The target is a Tetratrico peptide repeat group 5 domain-containing protein from Bacillales, possibly one domain of it: MQKKFVDLAMKGLNMLDNHEQSYLLYQKGLLEFEKNEFQNALNCFIKSNQLSEHSRTYARIYECLLKLGKELEAKPYIKTAYTQNPKQDKVAIQYAESLILEGKSELAIDIIEKILRRNKTYNPARKLLEQIRYEIT

The starting design is a 66-residue helical minibinder: MKLKLTEEELMKNKGAIILLILFAEAIKDNSKSTAKKVIKNYFKHHGKEKGGKEIVKFAEKIFKEI

Modelled complex:
Amino acid sequence: MQKKFVDLAMKGLNMLDNHEQSYLLYQKGLLEFEKNEFQNALNCFIKSNQLSEHSRTYARIYECLLKLGKELEAKPYIKTAYTQNPKQDKVAIQYAESLILEGKSELAIDIIEKILRRNKTYNPARKLLEQIRYEIT
Amino acid sequence: MKLKLTEEELMKNKGAIILLILFAEAIKDNSKSTAKKVIKNYFKHHGKEKGGKEIVKFAEKIFKEI
Repeated sequence: MQKKFVDLAMKGLNMLDNHEQSYLLYQKGLLEFEKNEFQNALNCFIKSNQLSEHSRTYARIYECLLKLGKELEAKPYIKTAYTQNPKQDKVAIQYAESLILEGKSELAIDIIEKILRRNKTYNPARKLLEQIRYEIT
Repeated sequence: MKLKLTEEELMKNKGAIILLILFAEAIKDNSKSTAKKVIKNYFKHHGKEKGGKEIVKFAEKIFKEI
């Protein structure tokens, strides 16, 4: 049974188009990330994005690079993710957080306020805005 | 074969193909937790589709044999 199952999987792989292979690699990246295999996850997400580009995948690359301690390398990925889909609230918050770390709190506030206009009760945005304003003693 | 899932029907279902590949890799890595997550994710996204429940049952049967 296991040999036939593996044989079917190998045949199936050859039938996938680029979009489907990209989705497969994205799912592999999620599984590796959950196992804390951040370099393996990063490699999967990069290959996934090469086959079919997605904003969510750029955000995952950002997360992997942060886990690997490569903050400088990570910054362009979250900016790209946000630029491609600025109405995705999680990505918008991740980009705002990266801007705060750069000392660009004014730009981060603009993004956070756009989130809150779309979704008044989005708690991560409210918390982040409160943190920025609290630091203004 | 209780599930009556033909190879031809399986190969027409790209979600099932992706499940098979991810599941096979989890087994090769000897990771039962990963294999279980693969089945759960497939059921969540595809369990309502035609043939989706049979595919989940097939994968669960394989999982119990490992």

The site is mostly helical. Target F5, L8, A9, G12, L13, Y23, L24 and L31 offer largely nonpolar surface, with charged K11, E20, K28 and E34 alongside. All structures and binding changes here come from a model's predictions, not from measurements. Each round alters the parent, meaning the best design so far.

Problem 1. Binder L10 grazes target L8, while binder K37 packs on target L31 and E34 and forms a salt bridge with E34. What is the net effect of L10I and K37L on binding?

Solution. A net gain is predicted, and both are kept. I10 settles against target L8, and L37 retains the packing without the salt bridge. Leucine plausibly suits the nonpolar target L31, though either substitution could be responsible.

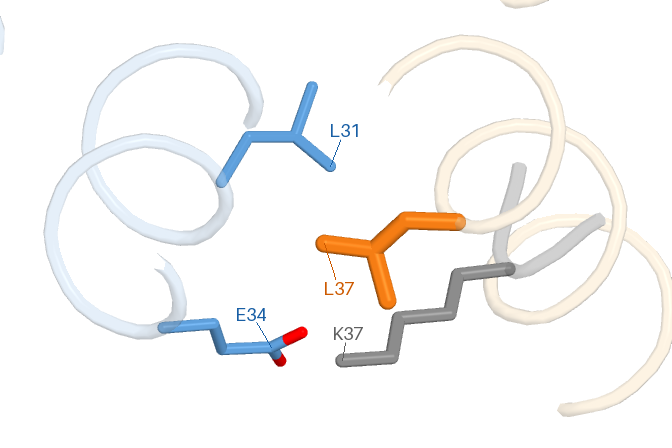
K37L beside target L31 and E34, with the old side chain gray, the new one orange and target residues blue. The close-ups each come from a single predicted structure, whose polar contacts are dashed; a bond that most other predictions lack is treated as absent in the text.

Problem 2. Binder E7 rests on target L8, and L22 in helix 2 on target L24, K28 and L31. Does the E7Q, L22I variant hold on more tightly?

Solution. Seemingly not; its modelled grip loosens, and the parent stays. Q7 makes no lasting contact, I22 trades target L31 for Q27, and binder M11 leaves target L8 and K11. Weaker packing by helix 1 may contribute.

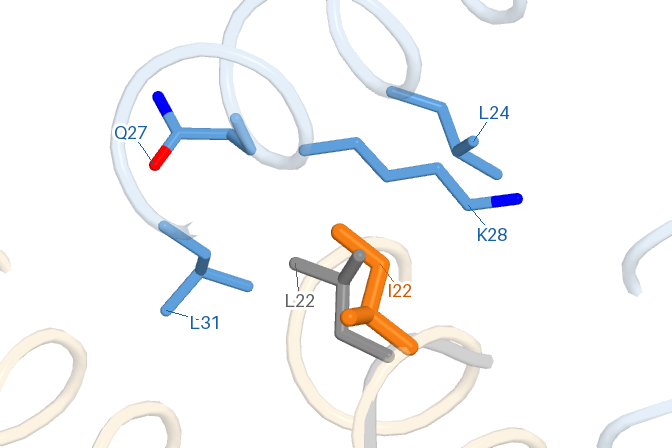
L22I with target L24, Q27, K28 and L31.

Problem 3. Binder G15 and K28 have no steady contacts, and N41 only brushes target L31 and E34. Do G15H, K28L and N41R bring about stronger binding?

Solution. Yes, stronger binding is predicted, and all are carried forward. H15 packs on target Y23 and hydrogen-bonds to it, while L28 grazes target V6. R41 lies against target L30 and L31 and pairs with E34. Longer side chains probably reach previously unused surface.

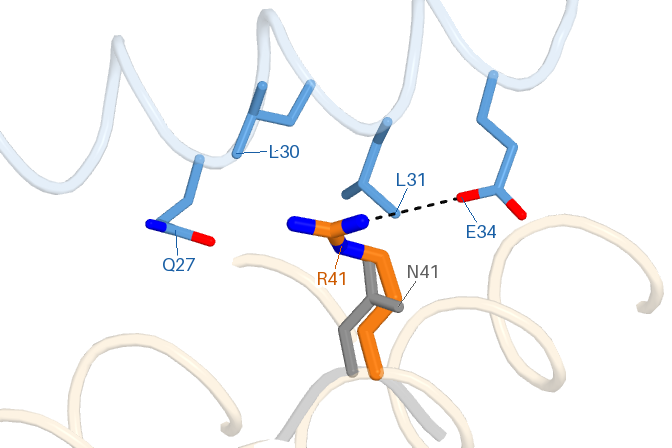
N41R with target Q27, L30, L31 and E34.

Problem 4. Binder I27 skims target F5, and L37 sits against target L31 and E34. Are I27N and L37Y cause for worry, or not?

Solution. They are: predicted binding is far worse, and both are dropped. The model cannot place this binder reliably, so the new contacts are unknown. A polar asparagine or a bulky tyrosine might disturb nonpolar packing.

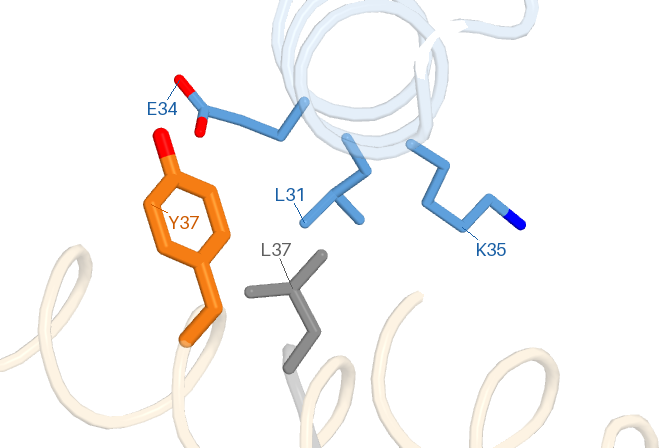
L37Y with target L31, E34 and K35.

Problem 5. Binder I18 lies on target Y23, L24 and Q27, and F58 in helix 4 on target F5. What net effect do I18E and F58L have?

Solution. A net loss is computed, so the parent stands. E18 keeps target Y23 and L24 but loses Q27, and L58 no longer holds F5. Both a charge against nonpolar surface and the missing aromatic contact are plausible costs.

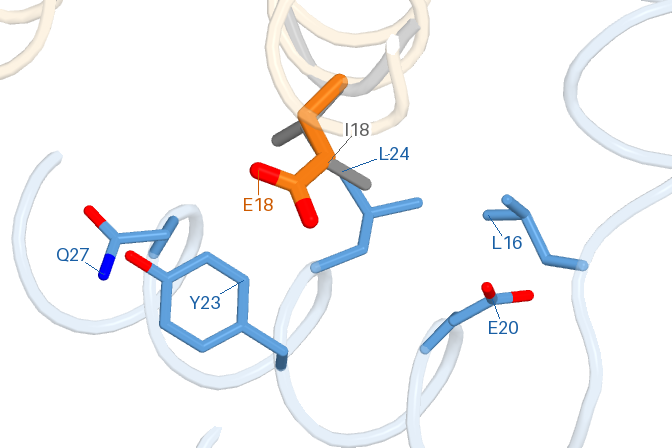
I18E with target Y23, L24 and Q27.

Problem 6. Binder I18 has those same partners, and I62 touches target F5. Does the I18T, I62V variant grip more tightly?

Solution. Seemingly yes, according to the model, and it becomes the parent. T18 preserves isoleucine's contacts, V62 meets target M1 and Q2 as well as F5, and binder A59 also reaches F5. Smaller, still branched side chains may let the helices sit closer.

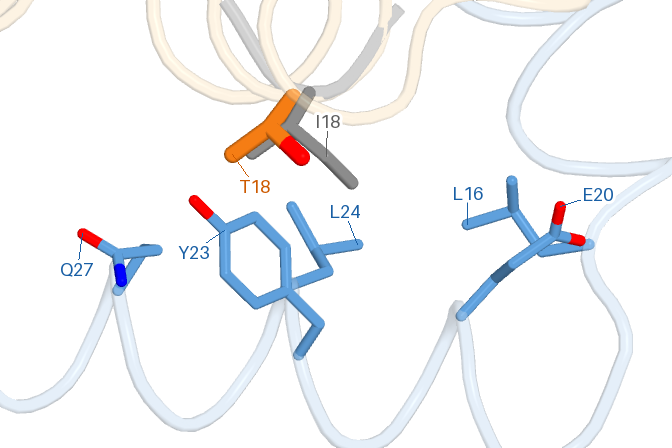
I18T with target Y23, L24 and Q27.

Problem 7. Binder I10 brushes target L8, F23 contacts target F5, and E65 contacts target M1. Do I10L, F23Y and E65R strengthen binding?

Solution. No, predicted binding weakens sharply, and none is kept. L10 and Y23 retain the old contacts, but R65 only grazes target M1, and binder L28 leaves target V6. These small shifts hardly explain so large a drop.

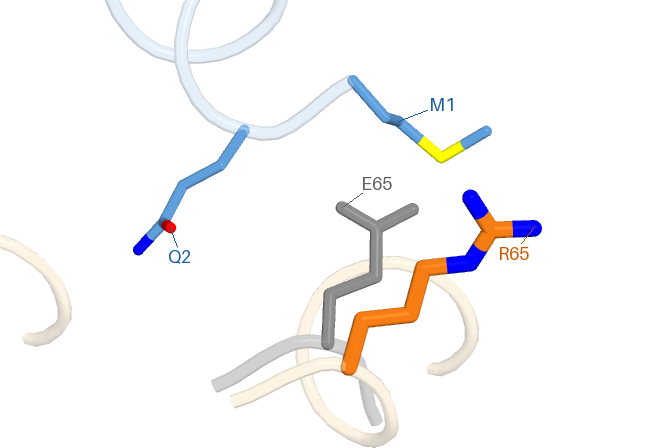
E65R with target M1 and Q2.

Problem 8. Binder R41 forms a salt bridge with target E34, and V62 nestles against target M1, Q2 and F5. Should R41Q and V62N raise any concern?

Solution. Yes, binding is predicted to worsen greatly, and the parent stays. Q41 hydrogen-bonds to target Q27 instead, N62 merely skims target Q2, and binder A59 loses target F5. The new hydrogen bonds apparently cannot replace the charge pair and nonpolar packing.

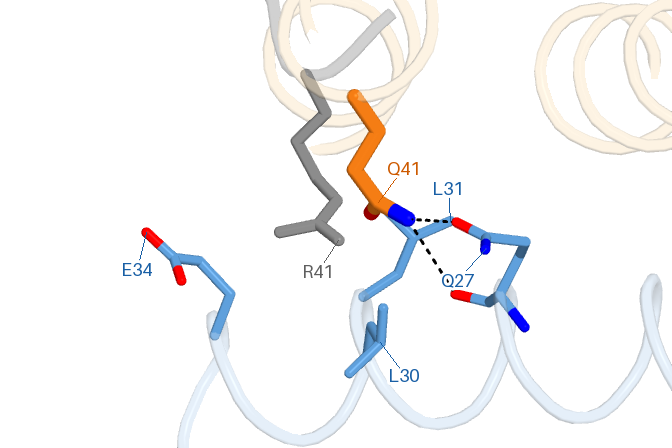
R41Q with target Q27, L30, L31 and E34.

Problem 9. Binder T18 packs on target Y23, L24 and Q27, while binder E25 and R41 pair with target K28 and E34 respectively. What is the net effect of T18K, E25D and R41S?

Solution. A large net loss is predicted, and all are discarded. K18 retains only target L24, and S41 loses contact, although D25 preserves its salt bridge. Together with round 5, this suggests that position 18 tolerates charge poorly, but other substitutions cloud both comparisons.

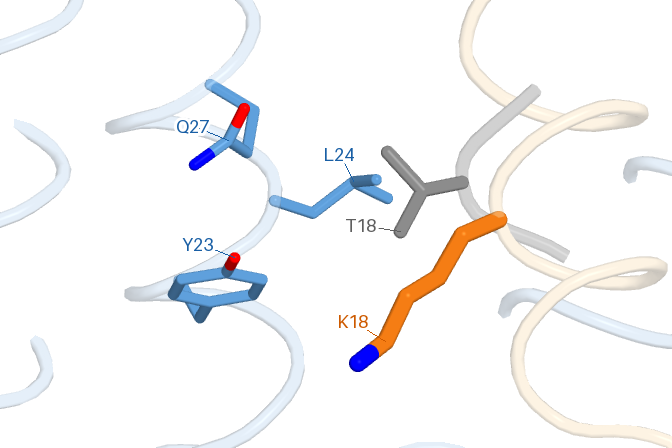
T18K with target Y23, L24 and Q27.

Problem 10. Binder I10 grazes target L8, L22 packs on target L24, Q27 and K28, and E25 pairs with target K28. Does the I10S, L22I, E25D variant hold on more tightly?

Solution. Seemingly not; the computed grip is far looser, so the parent remains. I22 adds target L31 and D25 keeps the bridge, but S10 loses touch. Binder E7 and M11 leave target L8, and E7 loses its bridge to target K11. Helix 1 may have lost its seating.

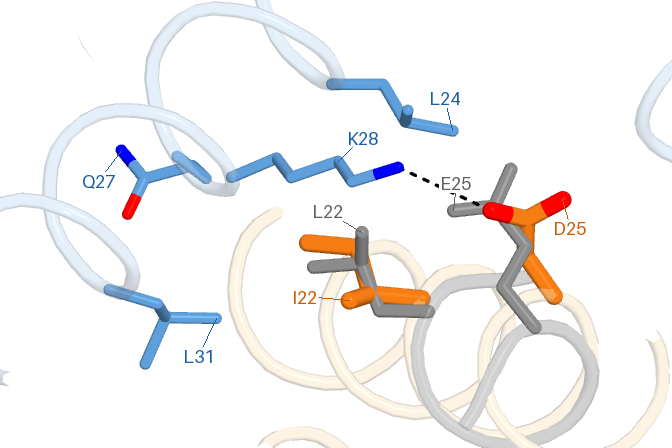
L22I and E25D with target L24, Q27, K28 and L31.

Problem 11. Binder R41 bridges to target E34, and the terminal I66 brushes target Q2. Do R41N and I66Q yield stronger binding?

Solution. No, modelled binding weakens, and neither is retained. Q66 still brushes target Q2, while N41 offers target E34 a hydrogen bond in place of the salt bridge. With little changing at position 66, the lost charge is the likelier cause.

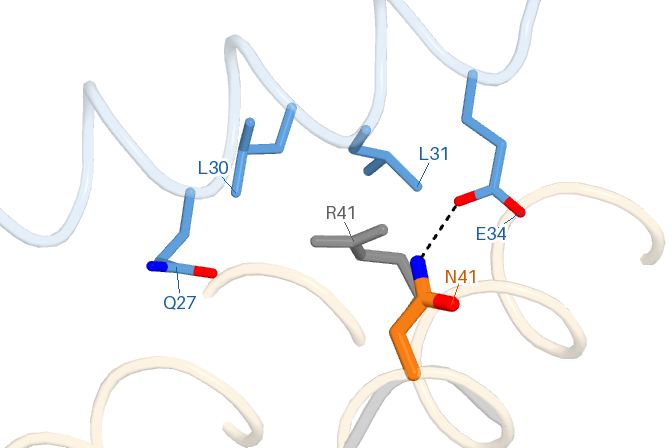
R41N with target L31 and E34.

Problem 12. Binder A24 touches target V6, and E65 touches target M1. Are A24K and E65K anything to worry about?

Solution. Yes, binding is expected to worsen, and both are set aside. K24 extends across target V6, A9 and M10, while K65 loses contact. Lysine may fit that nonpolar patch poorly despite touching more of it, or the loss at position 65 may dominate.

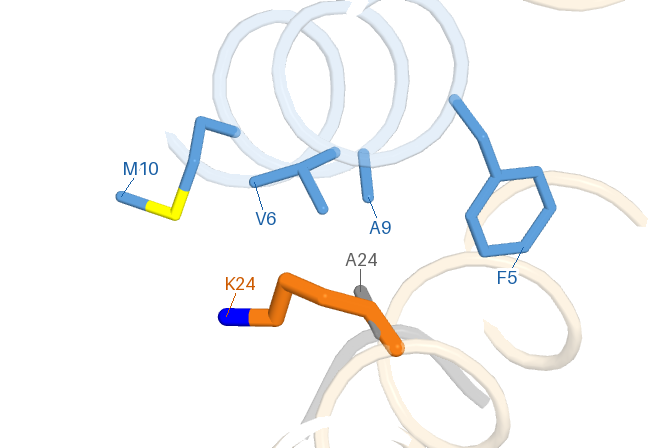
A24K with target V6, A9 and M10.

Problem 13. Binder K14 and H15 pack on target Y23, H15 also hydrogen-bonding to it, and binder F23 lies on target F5. What net effect follows from K14P, H15P and F23M?

Solution. Essentially none is predicted, so the parent stays. P14 keeps target Y23, P15 only skims it, and M23 keeps target F5. Proline is often tolerated near the start of a helix, as here. The hydrogen bond may be dispensable, unless methionine offsets its loss.

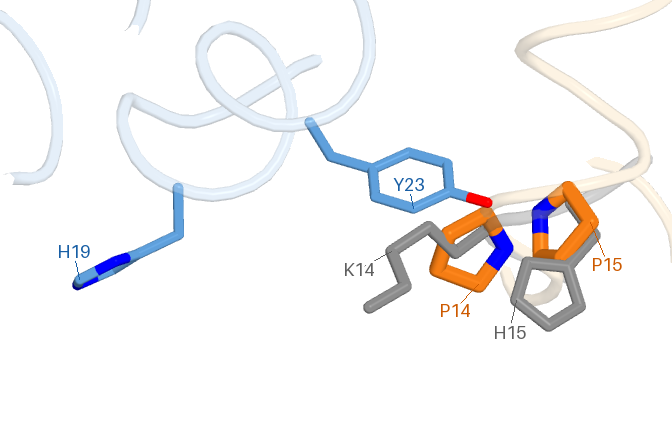
K14P and H15P with target H19 and Y23.

Problem 14. Binder K14 contacts target Y23, I21 sits among target A9, L13 and L24, and K61 grazes target M1. Does the K14Q, I21L, K61L variant grip more tightly?

Solution. Seemingly not; its predicted hold slackens, and it is dropped. Q14 keeps target Y23, L21 adds target L16, and L61 loses contact. Binder E7 and M11 leave target L8, and the bridge to target K11 breaks. Leucine's different shape at position 21 might displace helix 1.

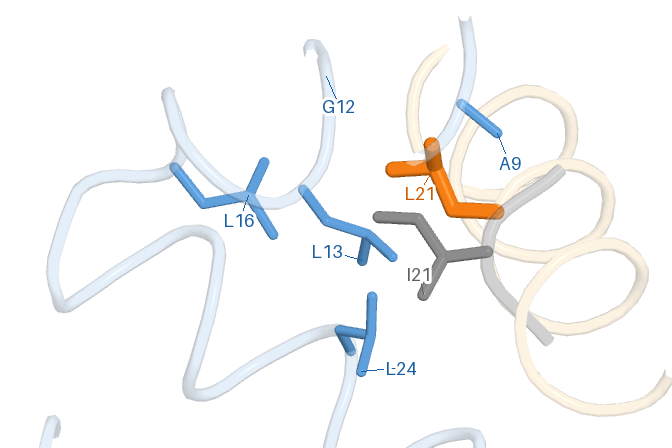
I21L with target A9, L13, L16 and L24.

Problem 15. Binder L22 rests on target L24, Q27 and K28, and binder L28 on target V6. Do L22P and L28K bring stronger binding?

Solution. No, computed binding is much weaker, and the parent stands. P22 retains only target L24, K28 hardly reaches target V6, and binder H15 and T18 lose packing. A proline in mid-helix probably distorts the main binding helix.

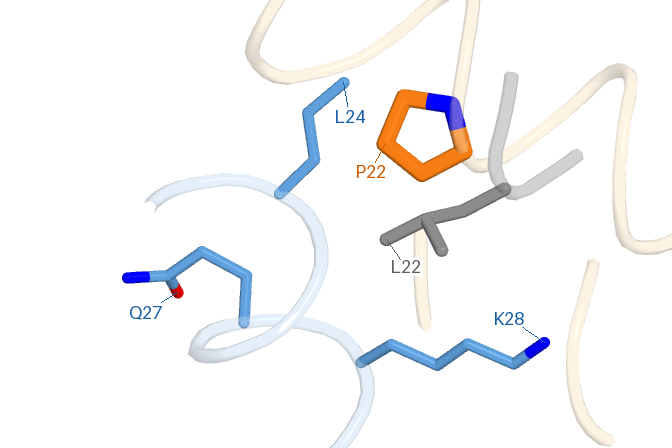
L22P with target L24, Q27 and K28.

Problem 16. Binder L20 covers target F5, L8 and A9, I27 touches target Q2, and H46 skims target Y23. Should L20A, I27L and H46S worry a designer, or not?

Solution. They should: a steep decline is predicted, and none is kept. A20 reaches only target F5, L27 keeps target Q2, and S46 loses contact. Alanine likely leaves a gap over target L8 and A9, though its share of the loss is uncertain.

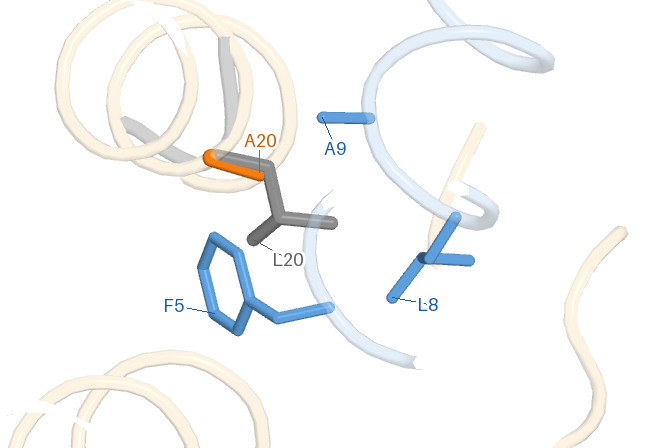
L20A with target F5, L8 and A9.

Problem 17. Binder F23 packs on target F5, and T34 hydrogen-bonds to target K35. What is the net effect of F23W and T34F?

Solution. A large net loss is computed, and both are rejected. No trustworthy arrangement of the complex emerges, so contacts cannot be read. Either larger ring might cause crowding, and phenylalanine cannot supply threonine's side-chain hydrogen bond.

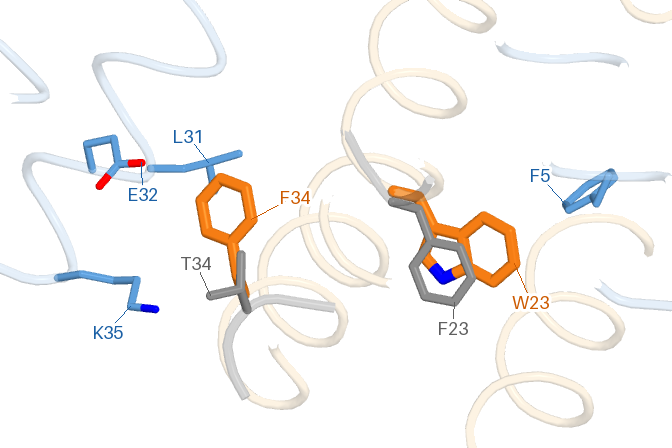
T34F and F23W with target F5, L31 and K35.

Problem 18. Binder T34 hydrogen-bonds to target K35, while K61 grazes target M1 and E65 packs on it. Does the T34G, K61L, E65Y variant hold on more tightly?

Solution. Seemingly not; the modelled grip loosens, leaving the parent in place. L61 now packs on target M1, but G34 and Y65 lose their contacts, which probably outweighs that gain.

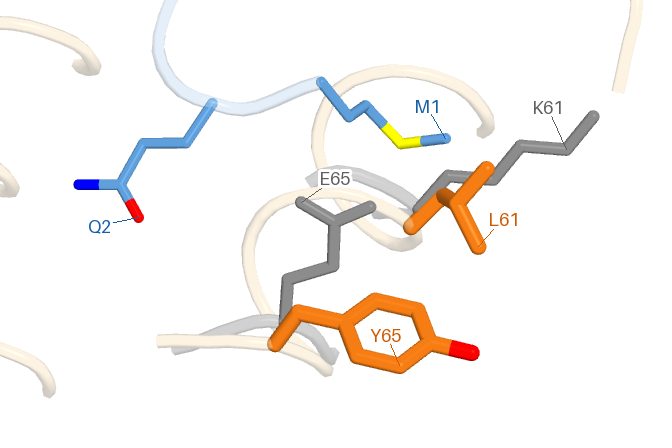
E65Y and K61L with target M1 and Q2.

Problem 19. Binder I21 sits among target A9, L13 and L24, and F23 on target F5. Binder M1 and N30 lie in loops without steady contacts. Do M1H, I21V, F23M and N30K bring about stronger binding?

Solution. Yes, stronger binding is predicted, and all are kept. V21 and M23 preserve the old contacts, while H1 and K30 stay clear of the target. Binder M11, K14 and I27 gain target M15, E20 and V6 respectively, although binder H15 loses its hydrogen bond and L28 its packing. Slimmer side chains may improve the fit, but no single substitution can be credited.

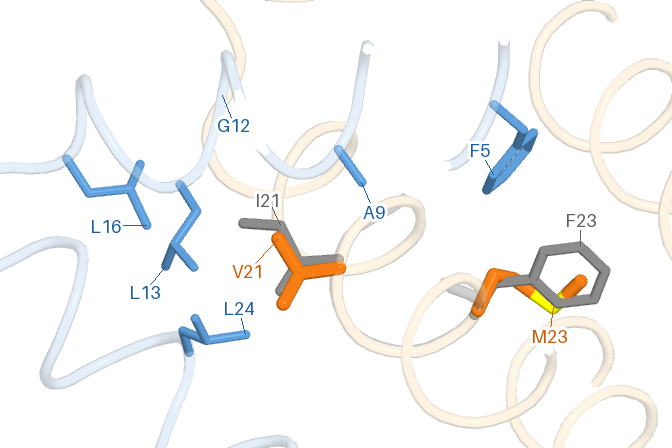
I21V and F23M with target F5, A9, L13 and L24.

That variant is the best overall, with a confidently modelled interface and far better predicted binding than the start: HKLKLTEEEIMKNKHAITLLVLMAEAILDKSKSTAKLVIKRYFKHHGKEKGGKEIVKFAEKVFKEI

It carries M1H, L10I, G15H, I18T, I21V, F23M, K28L, N30K, K37L, N41R and I62V.

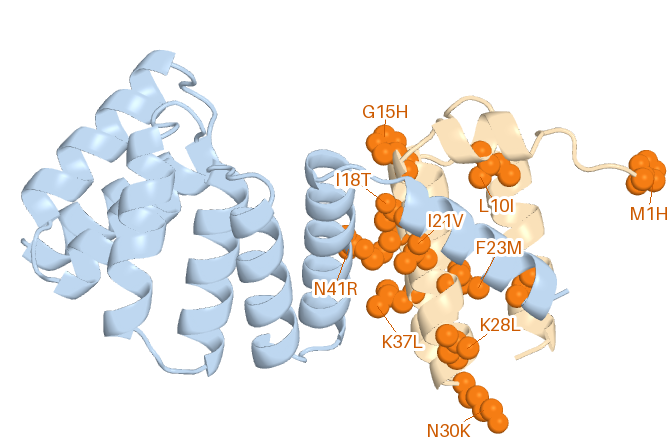
The final complex, with the target pale blue, the binder pale orange and side chains that differ from the start as orange spheres.

Because substitutions always came in groups, the preferences at individual positions are inferences. The predictions favor an unbroken helix 2 with closely fitting, uncharged side chains at its center: leucine at binder positions 20 and 22, valine at 21 and threonine at 18, covering target F5, L8, A9, L13, Y23 and L24. Around target F5 they favor nonpolar binder M23, F58 and V62, with a small A24 against target V6. Binder M11 seats helix 1 on target L8, G12 and M15, and binder L37 covers target L31.

At the edges, the predictions favor binder E7, E25 and R41 opposite target K11, K28 and E34. They also favor binder T34 hydrogen-bonding to target K35, and binder E65 beside target M1 and Q2.

They disfavor variants with charge at binder positions 18 or 24, proline or isoleucine at 22, alanine at 20, larger rings at 23, 34 or 37, asparagine at 27 or 62, or a neutral residue at 41. A side chain that touches more of this target is not necessarily favored, especially when packing elsewhere loosens.